# Nanobody mutations against a phage tail fiber assembly protein

Target, a tail fiber assembly protein from unclassified Caudoviricetes: MECRLMTKYYGKVGRSDFGVDSVGIPSAWDGWIEMHAPKPEAGDWYAGENGEWMYGEAPEEIKDRVMAAKSQKMRLLTEANAMINMIEQEAIETPELYVKQVYNPYTDEIDNVNEELEKWHNYRKELIRVDVEAKEIKWPELP

Starting nanobody (VHH): DVQLQASGGGSVQAGGSLRLSCVASQNVSSFLSVGWYRQVPGSQRERVALILSDRTAYAGSVEGRFTISRDNAKNSIYLQMNNLKPEDSAVYYCRAVKGRFYWGQGTQVTVSS

Backbone model:
């Protein structure tokens, strides 16, 4: 009687996940799809509905990444707005802690400068411009 | 969540000194600003001393007499109060700013003439 050890390959549709079953435990693969071949070793590949590996970034992982990035951007914007409001309130109460006078040679005027507020406004501008669709996101550093 | 505990209040005669302490549950260097306010019954809390980064600000009535400081290693904020006057009598509160305002419980300072 021949050994019935047959290697099987598994993937999750739209994802880069890859499984190998050399033991034969079918319930371990609930929710997976059997693939016709092992996942290619080089490049980005994801499981197609037809059991073939498709070249490119996994669509379901893109959706997950974009959703997470949108949530993080929203959270950071909320925190930035709260911080800006607190800086503005304290600067009204205690301008000497926040506000300094700086001569502007281009207008020949004295400008009132709130450096902490400028840092947070610049941070918020960079944050608004973050492309949540990008594969790699460089989040602006907190001031 | 930030918790602040103030201590060091007491009774002292005019001209005396007290040192208030405020211990934070988080790293003090993570706050935007920290400082001390005071309140007498029936009045609004008034600013006494604040630190933001390396800058300090004092109410005019305490400038030259009070010194605010912080010790990042001990997560503590201090108010050294010298040459105390009866008008300094109040409940003193520490406050920290990090995404919102956090207040410590007050410590009573009573200066008798």
């Amino acid at each position: 009687m021949e050994c019935r050890l047959m290697t099987k390959y598994y993937g999750k549709v739209g994802r880069s996940d890859f499984g190998v079953d050399s033991v034969g435990i079918p319930s371990a693969w609930d929710g997976w799809i059997e693939m016709h071949a092992p996942k290619p070793e080089a490049g980005d590949w994801y499981a197609g509905e037809n059991g073939e590996w498709m070249y490119g970034e996994a669509p379901e992982e893109i959706k997950d990444r974009v959703m997470a990035a949108k949530s993080q951007k929203m959270r950071l914007l909320t925190e930035a707005n709260a911080m800006i409001n607190m800086i503005e309130q304290e600067a009204i109460e205690t301008p000497e802690l926040y506000v300094k006078q700086v001569y502007n040679p281009y207008t020949d005027e004295i400008d009132n400068v709130n450096e902490e507020l400028e840092k947070w406004h610049n941070y918020r501008k960079e944050l608004i411009r973050v492309d949540v669709e990008a594969k790699e996101i460089k989040w602006p550093e907190l001031p | 969540d930030v918790q602040l505990q103030a201590s060091g209040g007491g009774s002292v005669q005019a001209g005396g000194s007290l040192r208030l302490s405020c211990v934070a549950s988080q790293n003090v260097s993570s706050f935007l600003s920290v400082g001390w306010y005071r309140q007498v019954p029936g009045s609004q809390r008034e600013r006494v001393a604040l630190i933001l980064s390396d800058r300090t600000a004092y109410a005019g009535s305490v400038e030259g007499r009070f010194t605010i400081s912080r010790d990042n290693a001990k997560n503590s904020i201090y108010l050294q109060m010298n040459n105390l006057k009866p008008e300094d009598s109040a409940v003193y509160y520490c406050r920290a700013v990090k995404g919102r305002f956090y207040w410590g419980q007050g410590t009573q300072v009573t200066v008798s003439s």

The site is largely helical. The nanobody's CDR1 meets target Met83, Ile87, Glu90 and Glu116, CDR2 covers target Leu97 and Tyr98, and CDR3 lies against target Met86 and forms a salt bridge with target Glu90. Numbering is sequential along each chain and follows no antibody scheme.

All structures and binding outcomes here are computed predictions, not measurements. Each design is compared with the parent sequence, meaning the best design up to that point.

## Arginine 100 to glycine

There is reason to expect that mutating arginine 100 to glycine in CDR3 makes binding much weaker. Arg100 only grazes target Met86, yet the mutant cannot be placed on the target reliably. So slight a contact does not explain this, though glycine may leave the loop too flexible.

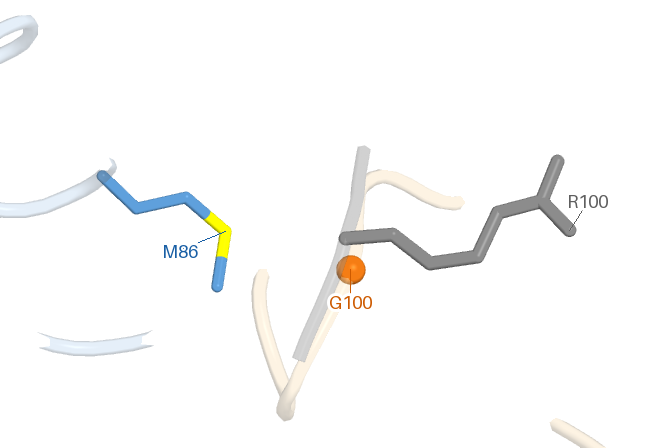
Arginine 100 to glycine near target Met86, with the old side chain in gray, the new in orange and target residues in blue. Each close-up shows one of several predicted models, with close polar atoms joined by dashes; some don't hold up in repeat predictions, and the text doesn't count them.

## Leucine 32 to threonine

Against the parent sequence, leucine 32 to threonine in CDR1 is predicted to be about equivalent. Leu32 rests against target Met83, Ile87 and Glu116, while the smaller, polar threonine only brushes target Pro143 in a shifted pose. New contacts may offset the losses: binder Tyr37 replaces Ser33 in hydrogen bonding to target Glu90, and binder Phe101 reaches target Met83. Leu32 stays.

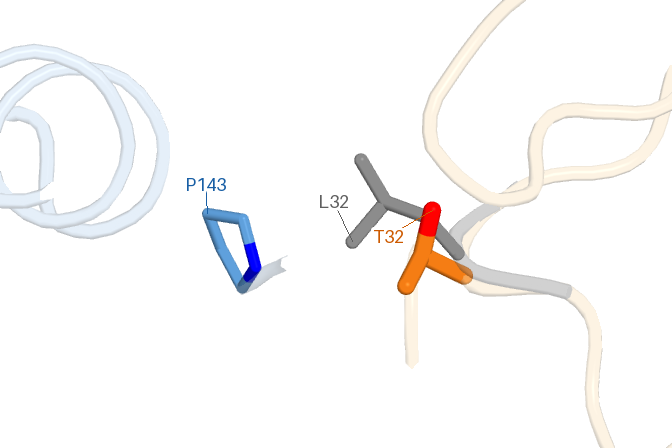
Leucine 32 to threonine near target Pro143, with the old binder laid onto the new pose.

## Arginine 100 to asparagine

Following mutation of arginine 100 to asparagine, predicted binding is reduced. Both residues barely reach target Met86, and binder Arg47 and Arg55 even gain polar contacts with target Glu96, so the contacts offer no explanation. Since glycine also fares worse, arginine's positive charge may suit this acidic site. Arg100 stays.

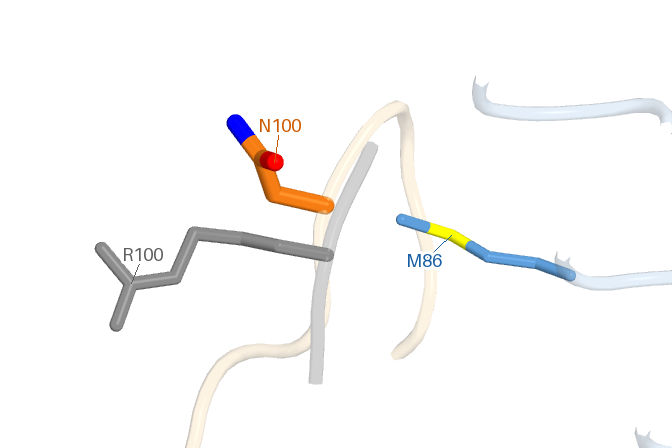
Arginine 100 to asparagine beside target Met86.

## Glycine 99 to phenylalanine

Glycine 99 to phenylalanine in CDR3 is expected to make binding stronger. Glycine, with no side chain, only skims target Ala82, Met83 and Met86. The new ring packs against target Glu79, Met83 and Trp120, probably burying nonpolar surface that was left uncovered. This design becomes the parent sequence.

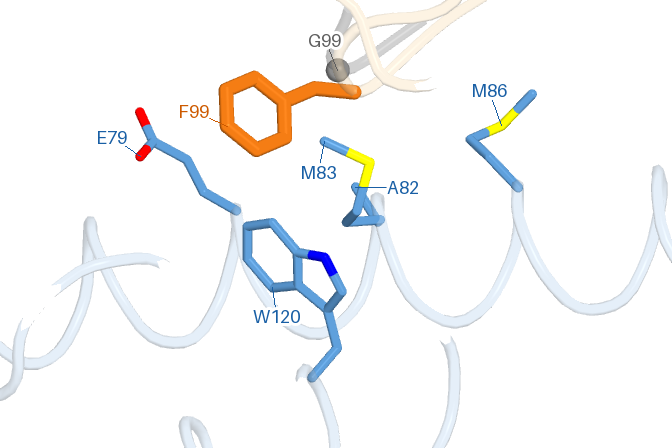
Glycine 99 to phenylalanine among target Glu79, Ala82, Met83, Met86 and Trp120.

## Valine 97 to leucine and lysine 98 to leucine

Compared with the parent sequence, valine 97 to leucine with lysine 98 to leucine gives stronger predicted binding. In CDR3, Val97 contacts target Met86, and the longer leucine also reaches target Met83. Binder position 98 hardly touches that residue before or after. Fuller packing on the flexible, hydrophobic methionines is a plausible cause, but neither mutation is tested alone. Both are carried forward.

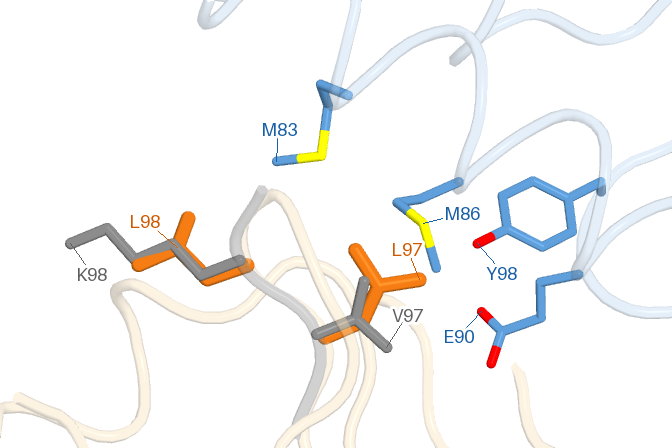
Valine 97 to leucine and lysine 98 to leucine, with target Met83, Met86, Glu90 and Tyr98.

## Leucine 98 to tyrosine

After mutation of binder leucine 98 to tyrosine, modelled binding is essentially unaltered. Leucine grazes target Met83 and tyrosine has no consistent contact, suggesting that this position adds little direct packing. The leucine stays.

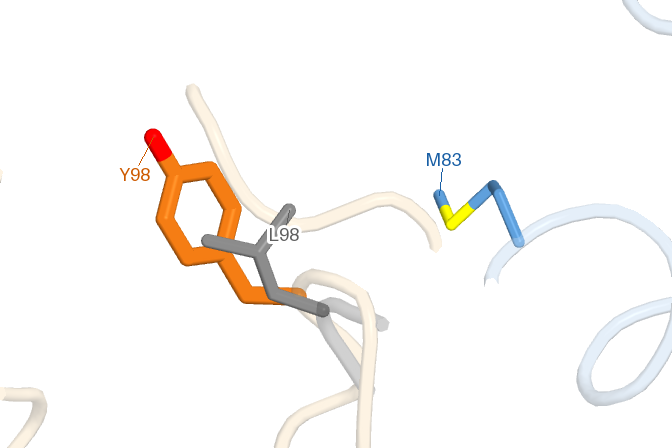
Binder leucine 98 to tyrosine near target Met83.

## Leucine 52 to phenylalanine

There is reason to expect that leucine 52 to phenylalanine in CDR2 weakens binding. Both side chains lie against target Leu97, Tyr98 and Glu116, so the contacts do not explain the difference. A rigid ring may fit less comfortably than a branched aliphatic chain. Leu52 stays.

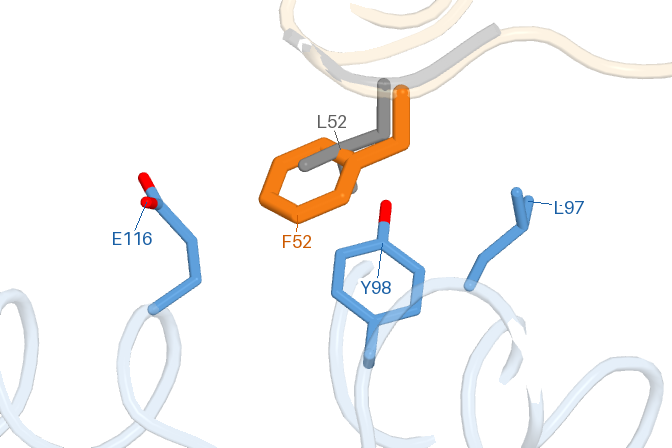
Leucine 52 to phenylalanine beside target Leu97, Tyr98 and Glu116.

## Leucine 52 to tyrosine and phenylalanine 99 to leucine

Relative to the parent sequence, leucine 52 to tyrosine with phenylalanine 99 to leucine is predicted to bind far more weakly. Leu52 had packed against target Leu97, Tyr98 and Glu116, and Phe99 against target Glu79, Met83 and Trp120. The mutant has no dependable pose, perhaps because both patches are disturbed at once. The two effects cannot be separated, and neither mutation is kept.

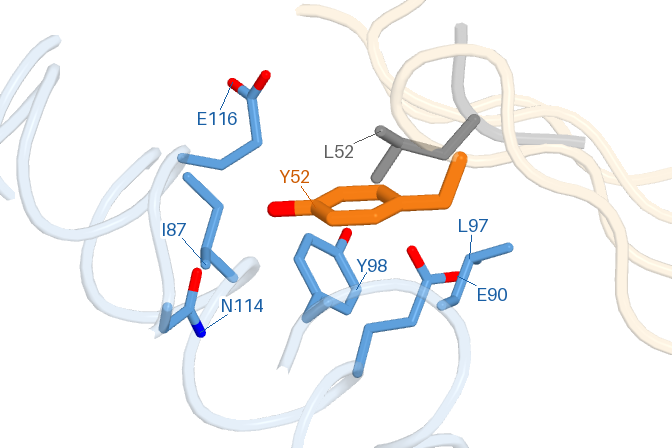
Leucine 52 to tyrosine, laid onto the earlier design's pose, with target residues including Leu97, Tyr98 and Glu116.

## Phenylalanine 99 to lysine and phenylalanine 101 to valine

Following phenylalanine 99 to lysine and phenylalanine 101 to valine, predicted binding is reduced. Lys99 only brushes target Glu79, Met83 and Met86, while Val101 keeps target Met86 but loses Gln89. Binder Leu50 also loses target Thr94, and binder Leu97 loses target Met83. Removing both rings probably thins CDR3's hydrophobic face. Both phenylalanines stay.

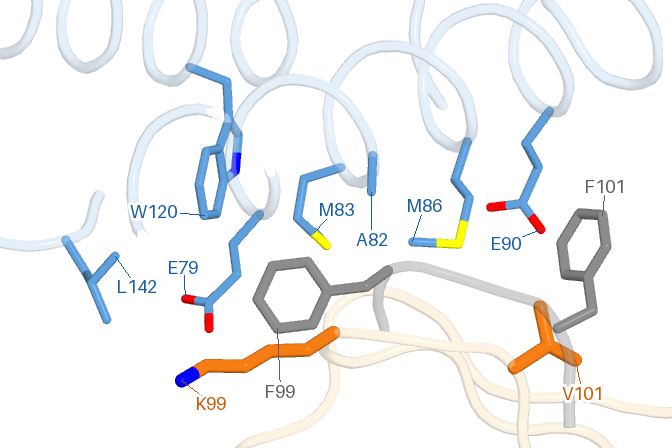
Phenylalanine 99 to lysine and phenylalanine 101 to valine, with target residues including Glu79, Met83, Met86 and Trp120.

## Serine 53 to arginine

Serine 53 to arginine in CDR2 is expected to strengthen binding. Serine has no lasting contact, whereas the long arginine forms a salt bridge with target Glu116 and a hydrogen bond to the backbone of target Pro143. These gains appear to outweigh the nearby positive charge of target Lys119 and the loss of packing between binder Leu52 and target Glu116. Arg53 joins the parent sequence.

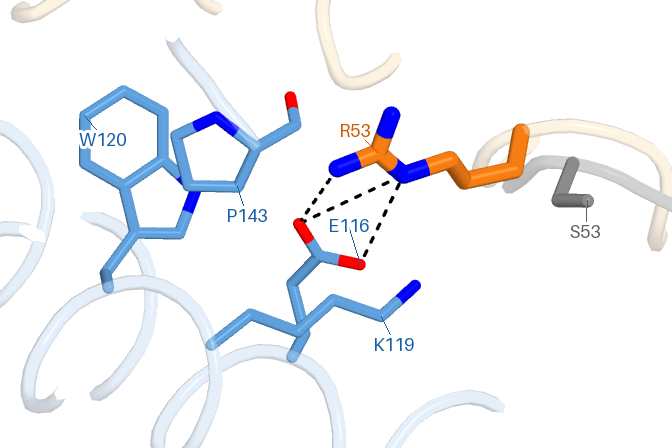
Serine 53 to arginine among target Glu116, Lys119, Trp120 and Pro143.

## Arginine 55 to proline and arginine 95 to lysine

Against the parent sequence, arginine 55 to proline with arginine 95 to lysine is computed to be about equivalent. In CDR2, proline still rests on target Leu97 but cannot donate the hydrogen bond to its backbone. In CDR3, Arg95 by now pairs with target Glu90 and Glu93, and lysine keeps only the Glu90 salt bridge. The lost bonds seem dispensable, but the parent sequence stands.

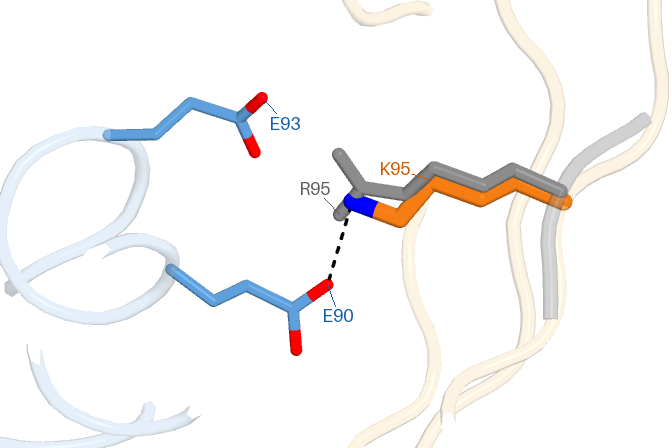
Arginine 95 to lysine beside target Glu90 and Glu93.

## Threonine 56 to isoleucine

After threonine 56 to isoleucine in CDR2, predicted binding is about the same. Either residue only grazes target Leu97, so the added hydrophobic surface probably finds little to cover. Thr56 stays.

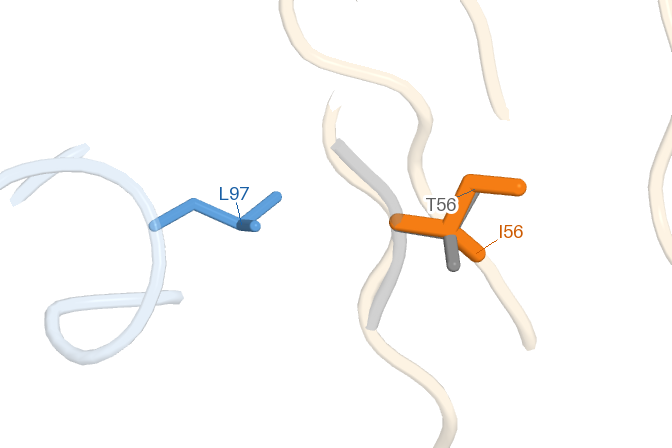
Threonine 56 to isoleucine near target Leu97.

## Leucine 50 to tyrosine

There is reason to expect that leucine 50 to tyrosine in CDR2 makes binding weaker. Leucine sits against target Glu90, Thr94 and Leu97. Tyrosine packs with target Leu97 and Tyr98 and hydrogen bonds to target Glu90 and Tyr98. However, binder Ser33 loses its bond to target Glu90, and framework Tyr37 loses its bond and packing with target Glu93. The larger side chain seems to gain contacts at its neighbours' expense. Leu50 stays.

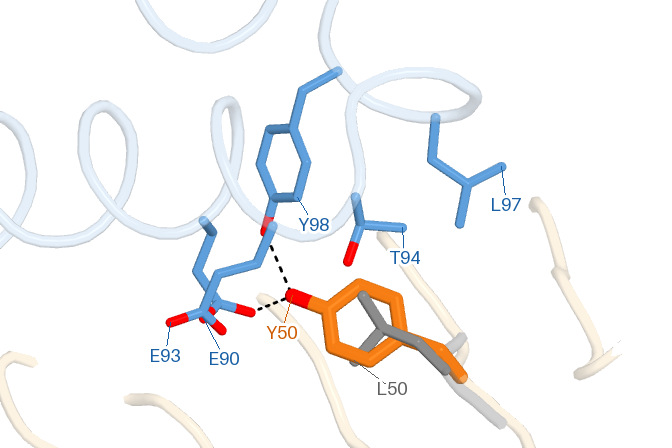
Leucine 50 to tyrosine among target Glu90, Glu93, Thr94, Leu97 and Tyr98.

## Leucine 97 to valine and phenylalanine 99 to asparagine

Compared with the parent sequence, binder leucine 97 to valine with phenylalanine 99 to asparagine gives far weaker predicted binding. Valine keeps target Met86 but loses Met83. Asparagine gives up the ring's packing and only skims target Ala82, Met83 and Met86. Binder Arg53 also loses target Pro143, and Phe101 loses target Glu90. Both mutations withdraw from target Met83, which may explain the size of the drop. Neither is kept.

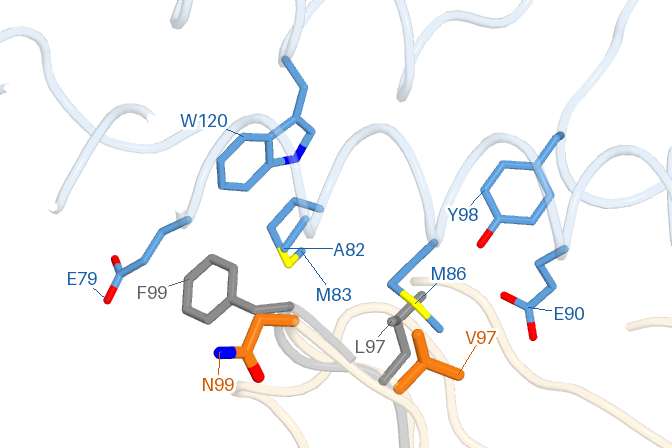
Leucine 97 to valine and phenylalanine 99 to asparagine, with target residues including Glu79, Met83, Met86 and Trp120.

## Arginine 55 to serine

Following arginine 55 to serine, modelled binding is essentially unaltered. Arginine packs against target Leu97 and bonds to its backbone, while serine scarcely reaches it. As with the proline design, this suggests a tolerant position. Arg55 stays.

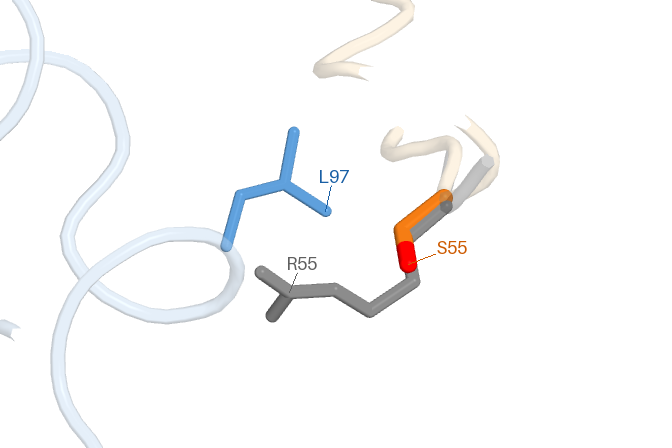
Arginine 55 to serine near target Leu97.

## Phenylalanine 99 to tyrosine

Phenylalanine 99 to tyrosine is expected to make binding neither stronger nor weaker. Tyrosine retains packing against target Glu79 and Met83 but not Trp120, which suggests that a ring over the first two matters more. Phe99 stays.

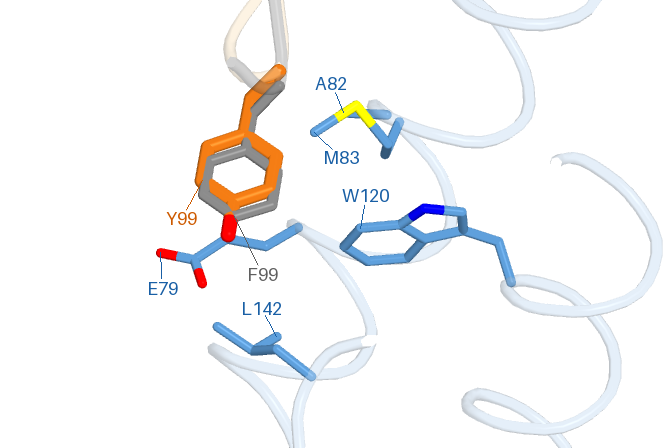
Phenylalanine 99 to tyrosine among target Glu79, Ala82, Met83, Trp120 and Leu142.

## Leucine 97 to tyrosine

Relative to the parent sequence, binder leucine 97 to tyrosine is predicted to bind far more weakly. Leucine nestles against target Met83 and Met86, whereas the mutant yields no reliable placement. Tyrosine is probably too bulky for a space that accepts valine or leucine. The mutation is dropped.

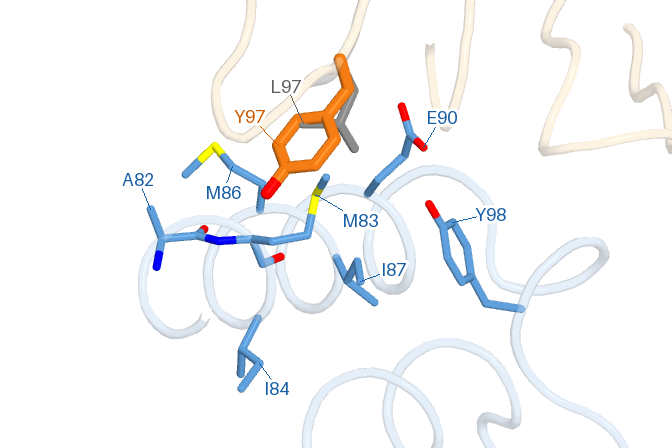
Binder leucine 97 to tyrosine, laid onto the earlier design's pose, with target residues including Met83, Met86, Ile87 and Glu90.

## The resulting sequence

The best design carries serine 53 to arginine, valine 97 to leucine, lysine 98 to leucine and glycine 99 to phenylalanine. It is predicted to bind far better than the starting nanobody, with moderate confidence in the modelled interface.

Final nanobody: DVQLQASGGGSVQAGGSLRLSCVASQNVSSFLSVGWYRQVPGSQRERVALILRDRTAYAGSVEGRFTISRDNAKNSIYLQMNNLKPEDSAVYYCRALLFRFYWGQGTQVTVSS

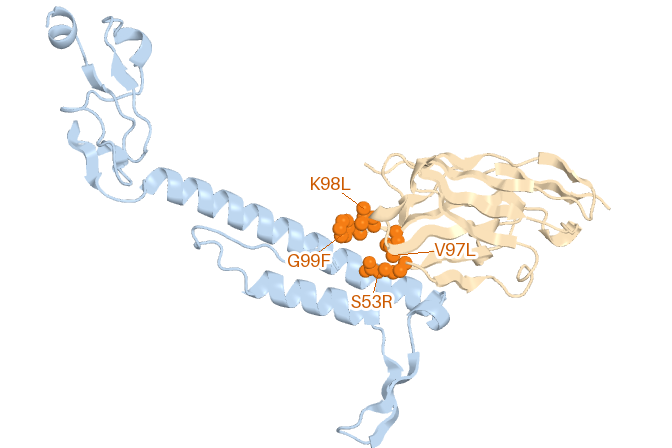
The final complex, with the target in pale blue, the binder in pale orange and side chains that differ from the start as orange spheres.

## What this target wants from a binder

The predictions favor hydrophobic cover over target Met83 and Met86, supplied by an aromatic ring at binder position 99, a medium aliphatic side chain at 97, and Phe101 alongside. Around target Leu97 and Tyr98, they favor leucines at binder positions 50 and 52.

They also favor positive or hydrogen-bonding partners for the target's glutamates: binder Arg53 for Glu116, Arg47 for Glu96, and Ser33, Tyr37 and a basic residue at 95 for Glu90 and Glu93. Binder Arg100 is preferred to glycine or asparagine despite its minimal contact.

Binder positions 32, 55, 56 and 98 tolerate the alternatives tried. The predictions argue against aromatic rings at binder positions 50, 52 and 97, and every design that gives up the ring at 99 fares worse, although each also carries a second mutation.